Engineer: The target is the bacterial PhiE125 gp8 family phage protein: MAVTITQNEIAPDQFPEIAPYPHRHVDDLLPEEAALSHMVIWQRIEQYIAYRFVPRTVVWHVEGEGHWTPPLAPATITAALVWENGGWSETTLPAGPYGYCLPGDGPYKITATVGEEGATVPEDVHEAYRRLHEYFRGVAEQFKADAALRSFDGDDIAPNWTARALQLSGAADLLRPYRRV

The starting minibinder is: HSDEEQDEKDARAIAMFEGLIESAEEDLEYYAQNPSSSSSPAAQQRIAWAKDLVERAKRVIAKIKQRRAERRRRQ

Predicted structure:
Amino acid sequence: MAVTITQNEIAPDQFPEIAPYPHRHVDDLLPEEAALSHMVIWQRIEQYIAYRFVPRTVVWHVEGEGHWTPPLAPATITAALVWENGGWSETTLPAGPYGYCLPGDGPYKITATVGEEGATVPEDVHEAYRRLHEYFRGVAEQFKADAALRSFDGDDIAPNWTARALQLSGAADLLRPYRRV
Amino acid sequence: HSDEEQDEKDARAIAMFEGLIESAEEDLEYYAQNPSSSSSPAAQQRIAWAKDLVERAKRVIAKIKQRRAERRRRQ
């Protein structure tokens, strides 16, 4: 089985727009500030899931012969290099029933476009975004409540600290179908 | 928008970005304390983006604080 050794993902410049809850939003941010918060929320979602809804370039280094599935989806391979004779040579990745079947030990440097132009964002992802947005907008108003939850039960919180906002907002359950474990 | 109203909006924006920074710094602290958990490609990406997030959010906070200070000098 082939193993992915590194992943270098180029963050996209823009993310899909998500309609806010009706009657819930006050425009408290300048356009530049709103754009950053929009990107941050999407990056939190994308860190939790393997699926990508806007195209970006990803480069993987992979070692080993046999089955390899790209760690992110949907992936279209645009270039593949194999290390041989002290240098990188162009190669192709043979298709297999569950991705690709690498013909030798490599290592490989694989470049892909991950995500499709114009992809539809599923409704549960829309809802996850809205819950995270509401969570972060309320962070100052909810500070004491959040602190009490942390002091009471640190051991029962998910082991990934990035997931605290996802868990407390309820977004994690909505995003679970889009993860690879 | 009155100056008081804008000061309140700026304070809420600062608090939001401070919360985002705190969340990212908790992640960075977790990975620093758990090196075996930081070796995967996904963890390395999370660390890099968390560091970038912190820097960008700090710059936004600084810009907001600068605008508040300029507004207060005019009062």
């Amino acid at each position: 089985m082939a193993v992915t050794i590194t992943q270098n993902e180029i963050a996209p410049d823009q993310f899909p727009e998500i309609a806010p809850y009706p009657h819930r939003h006050v425009d408290d941010l300048l356009p530049e500030e709103a754009a950053l918060s929009h990107m941050v929320i999407w990056q939190r979602i994308e860190q939790y899931i393997a699926y990508r809804f806007v195209p970006r370039t990803v480069v993987w280094h992979v070692e080993g012969e046999g089955h390899w599935t790209p760690p992110l989806a949907p992936a279209t391979i645009t270039a593949a290099l194999v290390w041989e004779n002290g240098g990188w040579s162009e190669t192709t990745l043979p298709a297999g029933p569950y991705g690709y079947c690498l013909p030798g030990d490599g290592p490989y440097k694989i470049t892909a476009t991950v995500g499709e132009e114009g992809a539809t964002v599923p409704e549960d992802v829309h809802e996850a975004y809205r819950r995270l947005h509401e969570y972060f907008r309320g962070v100052a108003e909810q500070f004491k409540a959040d602190a009490a939850l942390r002091s009471f039960d640190g051991d029962d919180i998910a082991p990934n600290w990035t997931a605290r906002a996802l868990q407390l907002s309820g977004a994690a359950d909505l995003l679970r179908p889009y993860r690879r474990v | 928008h009155s100056d008081e109203e804008q000061d309140e909006k700026d304070a809420r924006a600062i608090a939001m970005f401070e919360g985002l920074i705190e969340s990212a710094e908790e992640d960075l602290e977790y990975y620093a304390q758990n090196p075996s958990s930081s070796s995967s490609p996904a963890a390395q990406q999370r660390i890099a983006w968390a560091k970038d997030l912190v820097e960008r959010a700090k710059r936004v906070i600084a810009k907001i604080k600068q605008r508040r200070a300029e507004r207060r000098r005019r009062q």

Analyst: Every structure and outcome here is a computed prediction, with nothing measured in a lab.

Engineer: What does the first round, Ala57Gly in the binder's second helix, do?

Analyst: Computed binding goes down. Ala57 only grazes target Leu36, yet with glycine the binder has no reliable placement. Glycine's flexibility may weaken the helix.

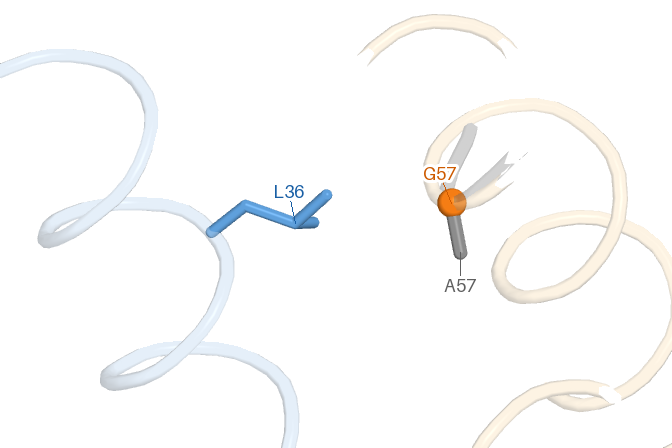
Ala57Gly is shown beside target Leu36, with the old side chain gray, the new one orange and target residues blue. These views use one predicted model apiece and draw its polar contacts as dashes; the description keeps to bonds found in a majority of the models.

Engineer: And Gln45Asn, earlier in that helix?

Analyst: It is predicted to improve binding greatly, and becomes the current lead. Glutamine packs against target Glu9 and hydrogen-bonds to it. Asparagine bonds to the Glu9 backbone and also touches target Asn8. Nearby, binder Pro41 gains a backbone-to-backbone hydrogen bond with target Gln7, so the shorter amide may seat the loop more closely.

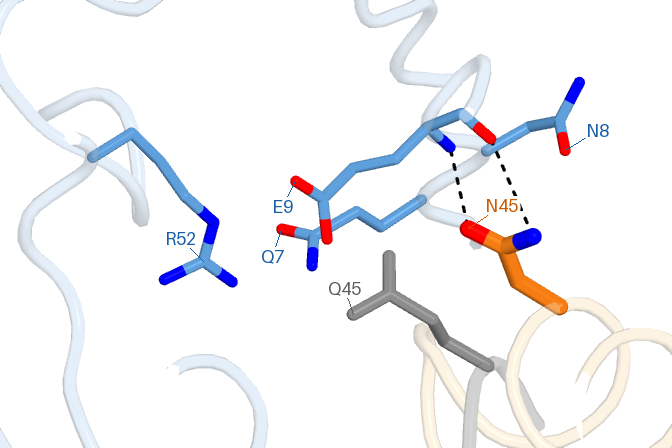
Gln45Asn is shown with target Gln7, Asn8, Glu9 and Arg52.

Engineer: With Asn45 carried forward, what about Glu18Gln in the first helix?

Analyst: That is predicted to be deleterious. Glu18 has no consistent partner, while glutamine reaches target Ile157. However, binder Glu22 and Ala42 lose their respective contacts with target Phe143 and Gln7, which may outweigh the gain.

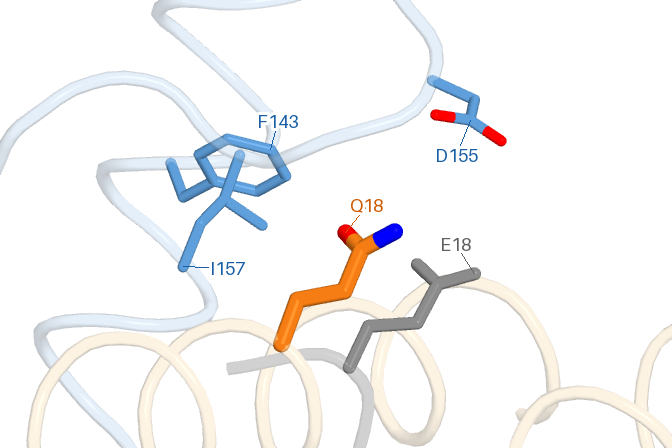
Glu18Gln appears with target Phe143, Asp155 and Ile157.

Engineer: How does Arg12Lys, in the same helix, fare?

Analyst: Computed binding drops sharply. Arg12 forms a salt bridge with target Asp28, and the lysine variant has no dependable bound arrangement. Both are positive, so arginine's reach or its forked hydrogen-bonding tip probably matters.

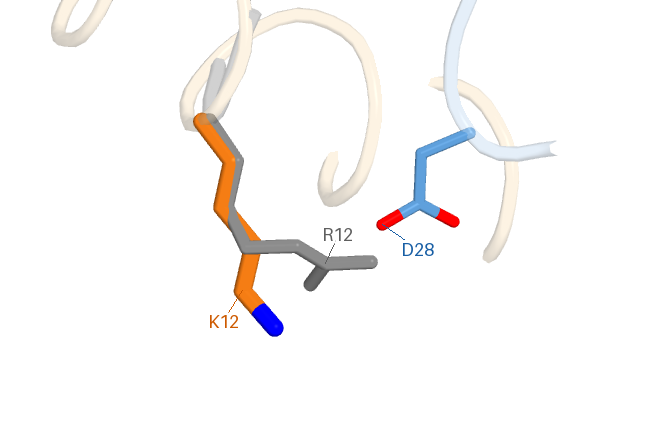
Arg12Lys is overlaid on the earlier pose beside target Asp28.

Engineer: What about Glu22Ala + Arg46Gln, one substitution in each helix?

Analyst: Together they are predicted to impair binding. Glu22 rests against target Phe143, whereas alanine just brushes target Thr162. Gln46 still touches target Gln47 but lacks arginine's hydrogen bond to its backbone. The binder loop's bond to target Gln7 also disappears. Either substitution could be responsible.

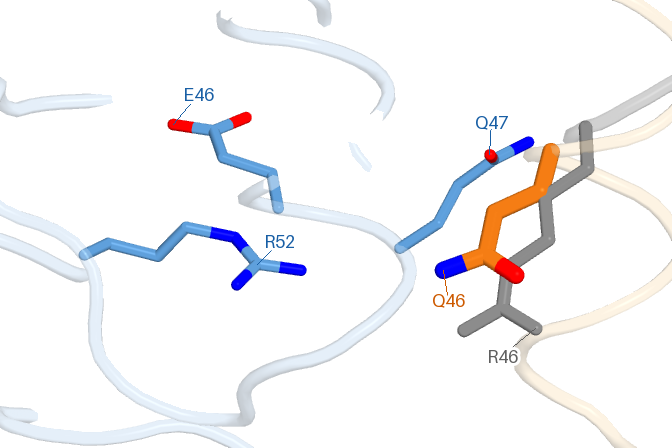
Arg46Gln is shown with target Glu46, Gln47 and Arg52.

Engineer: What happens with Ala13Met in the first helix?

Analyst: It is predicted to be strongly deleterious. Alanine lightly touches target Leu29 and Glu33, and with methionine the docking becomes uncertain. There may be too little room for a long side chain.

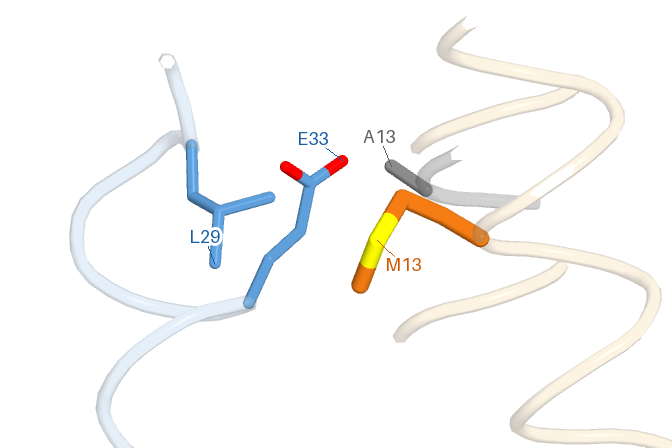
Ala13Met appears beside target Leu29 and Glu33.

Engineer: And Trp49Tyr in the second helix?

Analyst: Computed binding falls a long way. Tryptophan lies against target Glu9, Ala11 and Gln43, while the tyrosine variant cannot be placed convincingly. A single ring probably cannot span the surface that the larger indole covers.

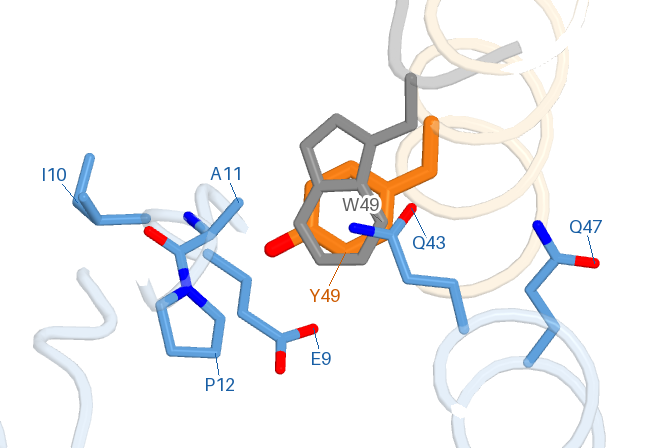
Trp49Tyr is shown among target Glu9, Ile10, Ala11, Pro12, Gln43 and Gln47.

Engineer: What does Pro41Ile do in the loop between the helices?

Analyst: It is predicted to impair binding severely. Proline lies along target Thr4, Ile5 and Thr6, with its backbone bonded to Gln7. Isoleucine yields no trustworthy complex, perhaps because its branched bulk fits poorly against that strand.

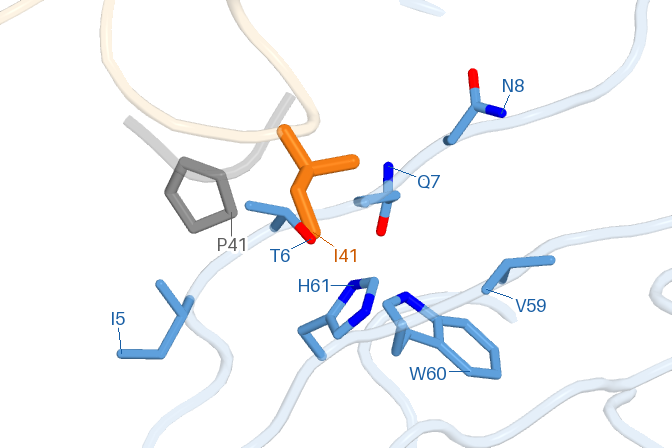
Pro41Ile is overlaid on the earlier pose near target Ile5, Thr6, Gln7 and Asn8.

Engineer: How about Arg46Leu?

Analyst: Computed binding goes down steeply. Leucine's side chain cannot reproduce arginine's hydrogen bond to the target Gln47 backbone, and the binder's position becomes unclear. This site may need a long hydrogen-bond donor.

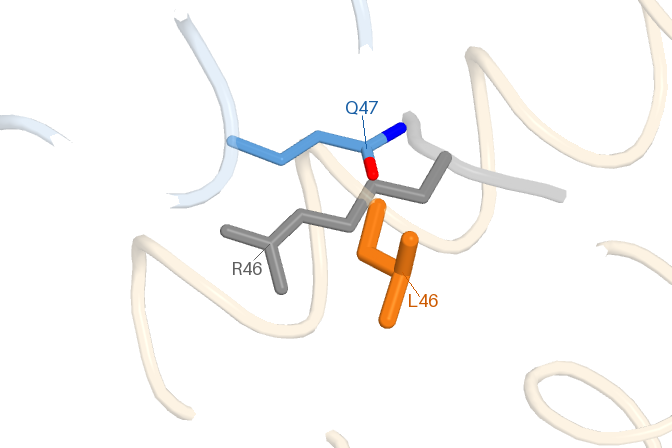
Arg46Leu appears beside target Gln47.

Engineer: Back at binder position 13, what does Ala13Lys give?

Analyst: A large fall in computed binding. Lysine might in principle pair with target Glu33, which alanine skims, but no credible docking emerges. Since methionine also fares badly, size is the likelier problem.

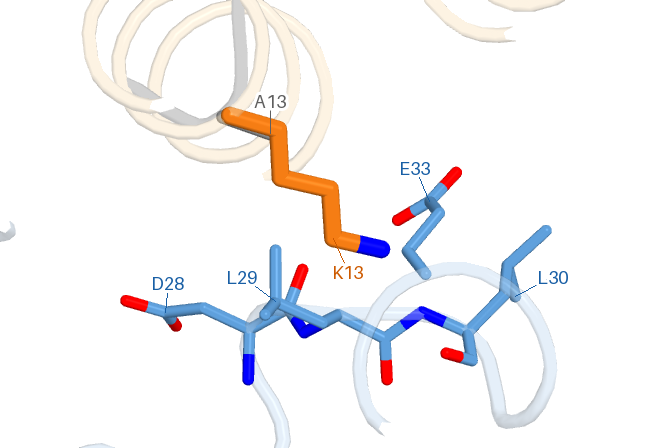
Ala13Lys is overlaid on the earlier pose with target Asp28, Leu29, Leu30 and Glu33.

Engineer: What comes of Glu26Gln + Asn45Ala?

Analyst: The pair is predicted to be highly deleterious. In the current lead, Glu26 on the first helix forms a salt bridge with target Arg150, and Asn45 bonds to the target Glu9 backbone. This round removes both the charge and the bonding amide, leaving no reliable complex, and their separate effects are unknown.

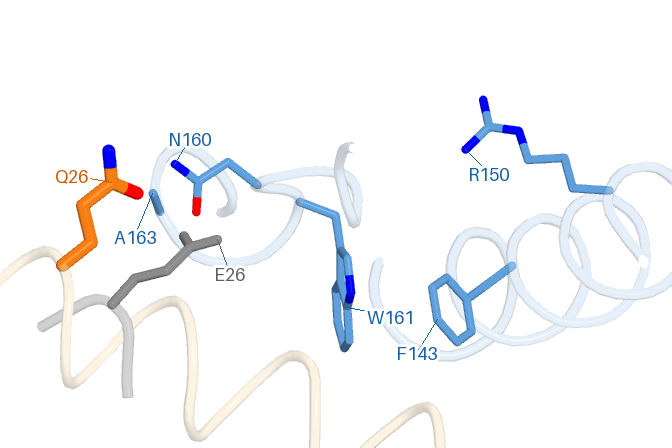
Glu26Gln is shown with target Phe143, Arg150, Asn160, Trp161 and Ala163.

Engineer: And Arg46Met?

Analyst: Computed binding goes far down. Methionine keeps the packing against target Gln47 but loses the backbone hydrogen bond, and binder Pro41 loses its bond to target Gln7. As with glutamine here, simply touching Gln47 seems insufficient.

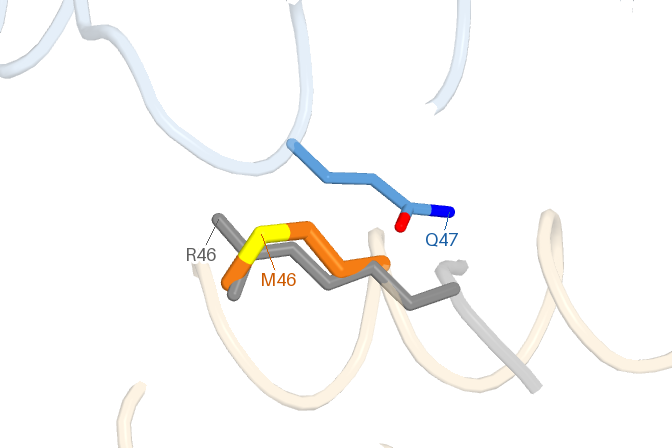
Arg46Met is shown next to target Gln47.

Engineer: What about Val60Met, further along the second helix?

Analyst: This substitution is predicted to be beneficial, and joins Asn45 in the current lead. Valine contacts target Glu33, while methionine extends across Glu32, Glu33 and Leu36. Its longer, flexible side chain seems to cover that target helix better, although binder Glu22 loses contact with target Phe143.

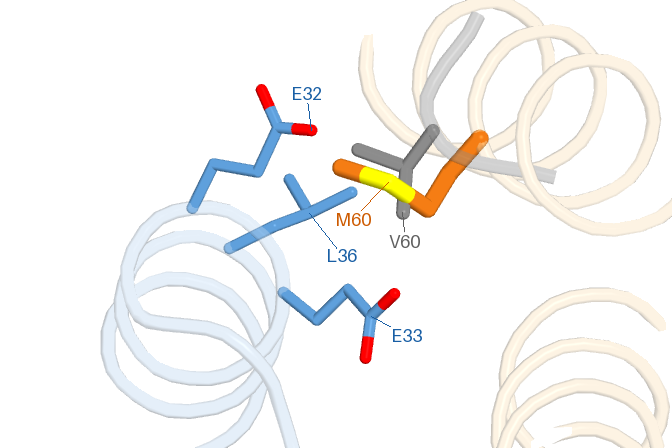
Val60Met appears with target Glu32, Glu33 and Leu36.

Engineer: On that design, how does Glu26Arg do?

Analyst: It is predicted to impair binding heavily. Glu26 now lies just within reach of target Arg164, and the arginine variant finds no well-defined placement. Repulsion between the positive side chains is a plausible cause.

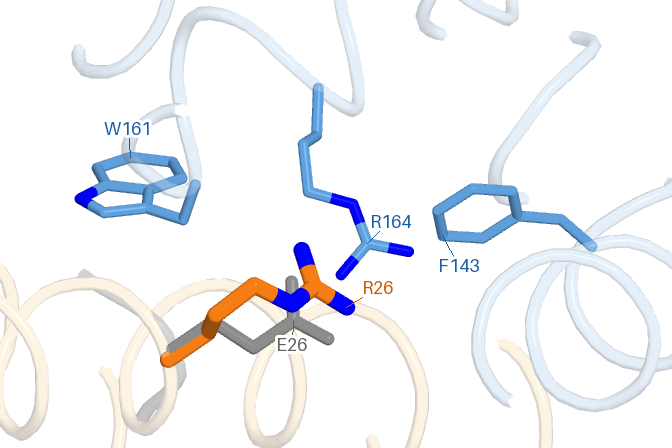
Glu26Arg is overlaid on the earlier pose with target Phe143, Trp161 and Arg164.

Engineer: What about Ala15Val + Pro41Ala, in the first helix and the loop?

Analyst: Computed binding goes up, and both enter the current lead. Ala15 hardly reaches target Ala140, whereas valine nestles against Val139, Ala140 and Phe143, a hydrophobic patch suited to its methyl groups. Binder Arg12 also gains contacts with target Ala140 and Lys144. Ala41 retains only Thr6 from proline's stretch of target Thr4 to Gln7. The contacts point toward valine, but neither substitution is tested alone.

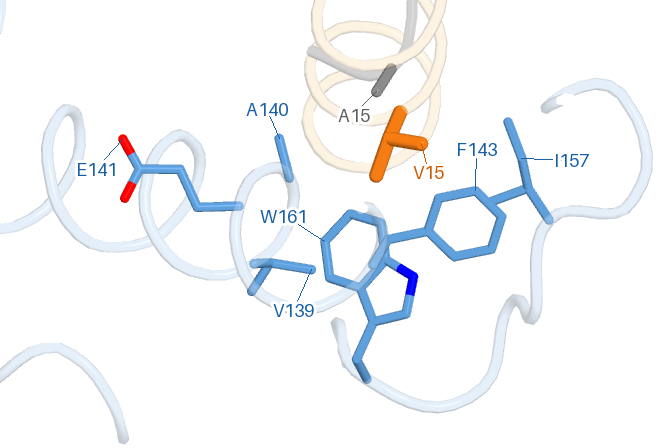
Ala15Val is shown with target Val139, Ala140, Glu141, Phe143, Ile157 and Trp161.

Engineer: And Glu18Gln + Ala50Lys?

Analyst: Computed binding declines sharply, so the current lead stands. Glu18 brushes target Ile157, and Ala50, in the second helix, brushes target Gln43 and Gln47. With both replaced, the bound arrangement is uncertain. Lysine may crowd the target helix, but Glu18Gln alone is unfavorable in an earlier round, so the blame cannot be assigned.

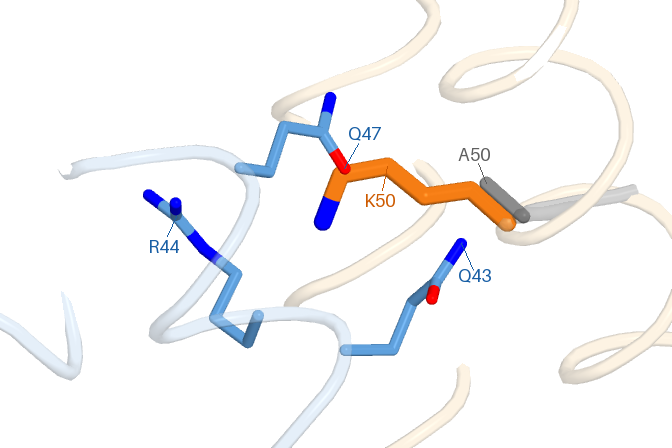
Ala50Lys is overlaid on the earlier pose near target Gln43, Arg44 and Gln47.

Engineer: Which design is best overall?

Analyst: The one carrying Ala15Val + Pro41Ala + Gln45Asn + Val60Met. Its interface is modelled with confidence, and its computed binding is far above the start's. Its sequence is: HSDEEQDEKDARAIVMFEGLIESAEEDLEYYAQNPSSSSSAAAQNRIAWAKDLVERAKRMIAKIKQRRAERRRRQ

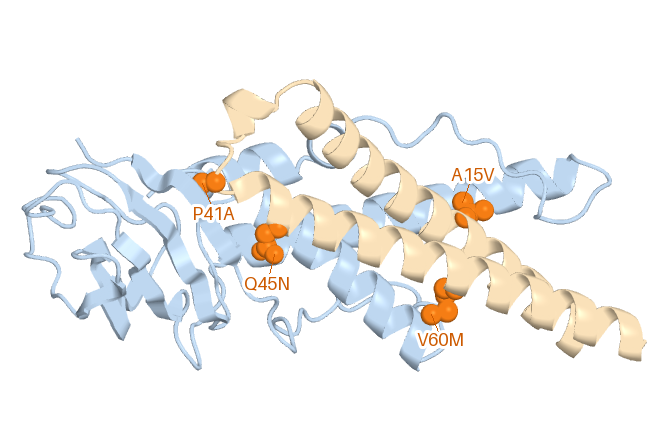
The final complex shows the target in pale blue and the binder in pale orange, with side chains that differ from the start as orange spheres.

Engineer: So what does this target want from a binder?

Analyst: The predictions favor polar side chains that reach the target's backbone, alongside broad hydrophobic packing. On the binder's second helix, that means Asn45 bonding to target Glu9, and Arg46, which in the final design bonds to target Gln43 and forms salt bridges with Glu9 and Glu46. It also means the large ring of Trp49 over target Glu9 to Ala11, and a long Met60 against target Glu32, Glu33 and Leu36.

On the first helix, they favor Arg12 opposite target Asp28 and an acidic Glu26 near target Arg164. Val15, against target Val139, Ala140 and Phe143, is favored in combination with Ala41. Binder Phe17, Leu20 and Leu53 add hydrophobic contacts, though no round tests them.

They disfavor long side chains at binder position 13, isoleucine at 41, glycine at 57, glutamine at 18, arginine at 26 and hydrophobic replacements at 46. Even the conservative Arg12Lys and Trp49Tyr are predicted to cost much of the binding.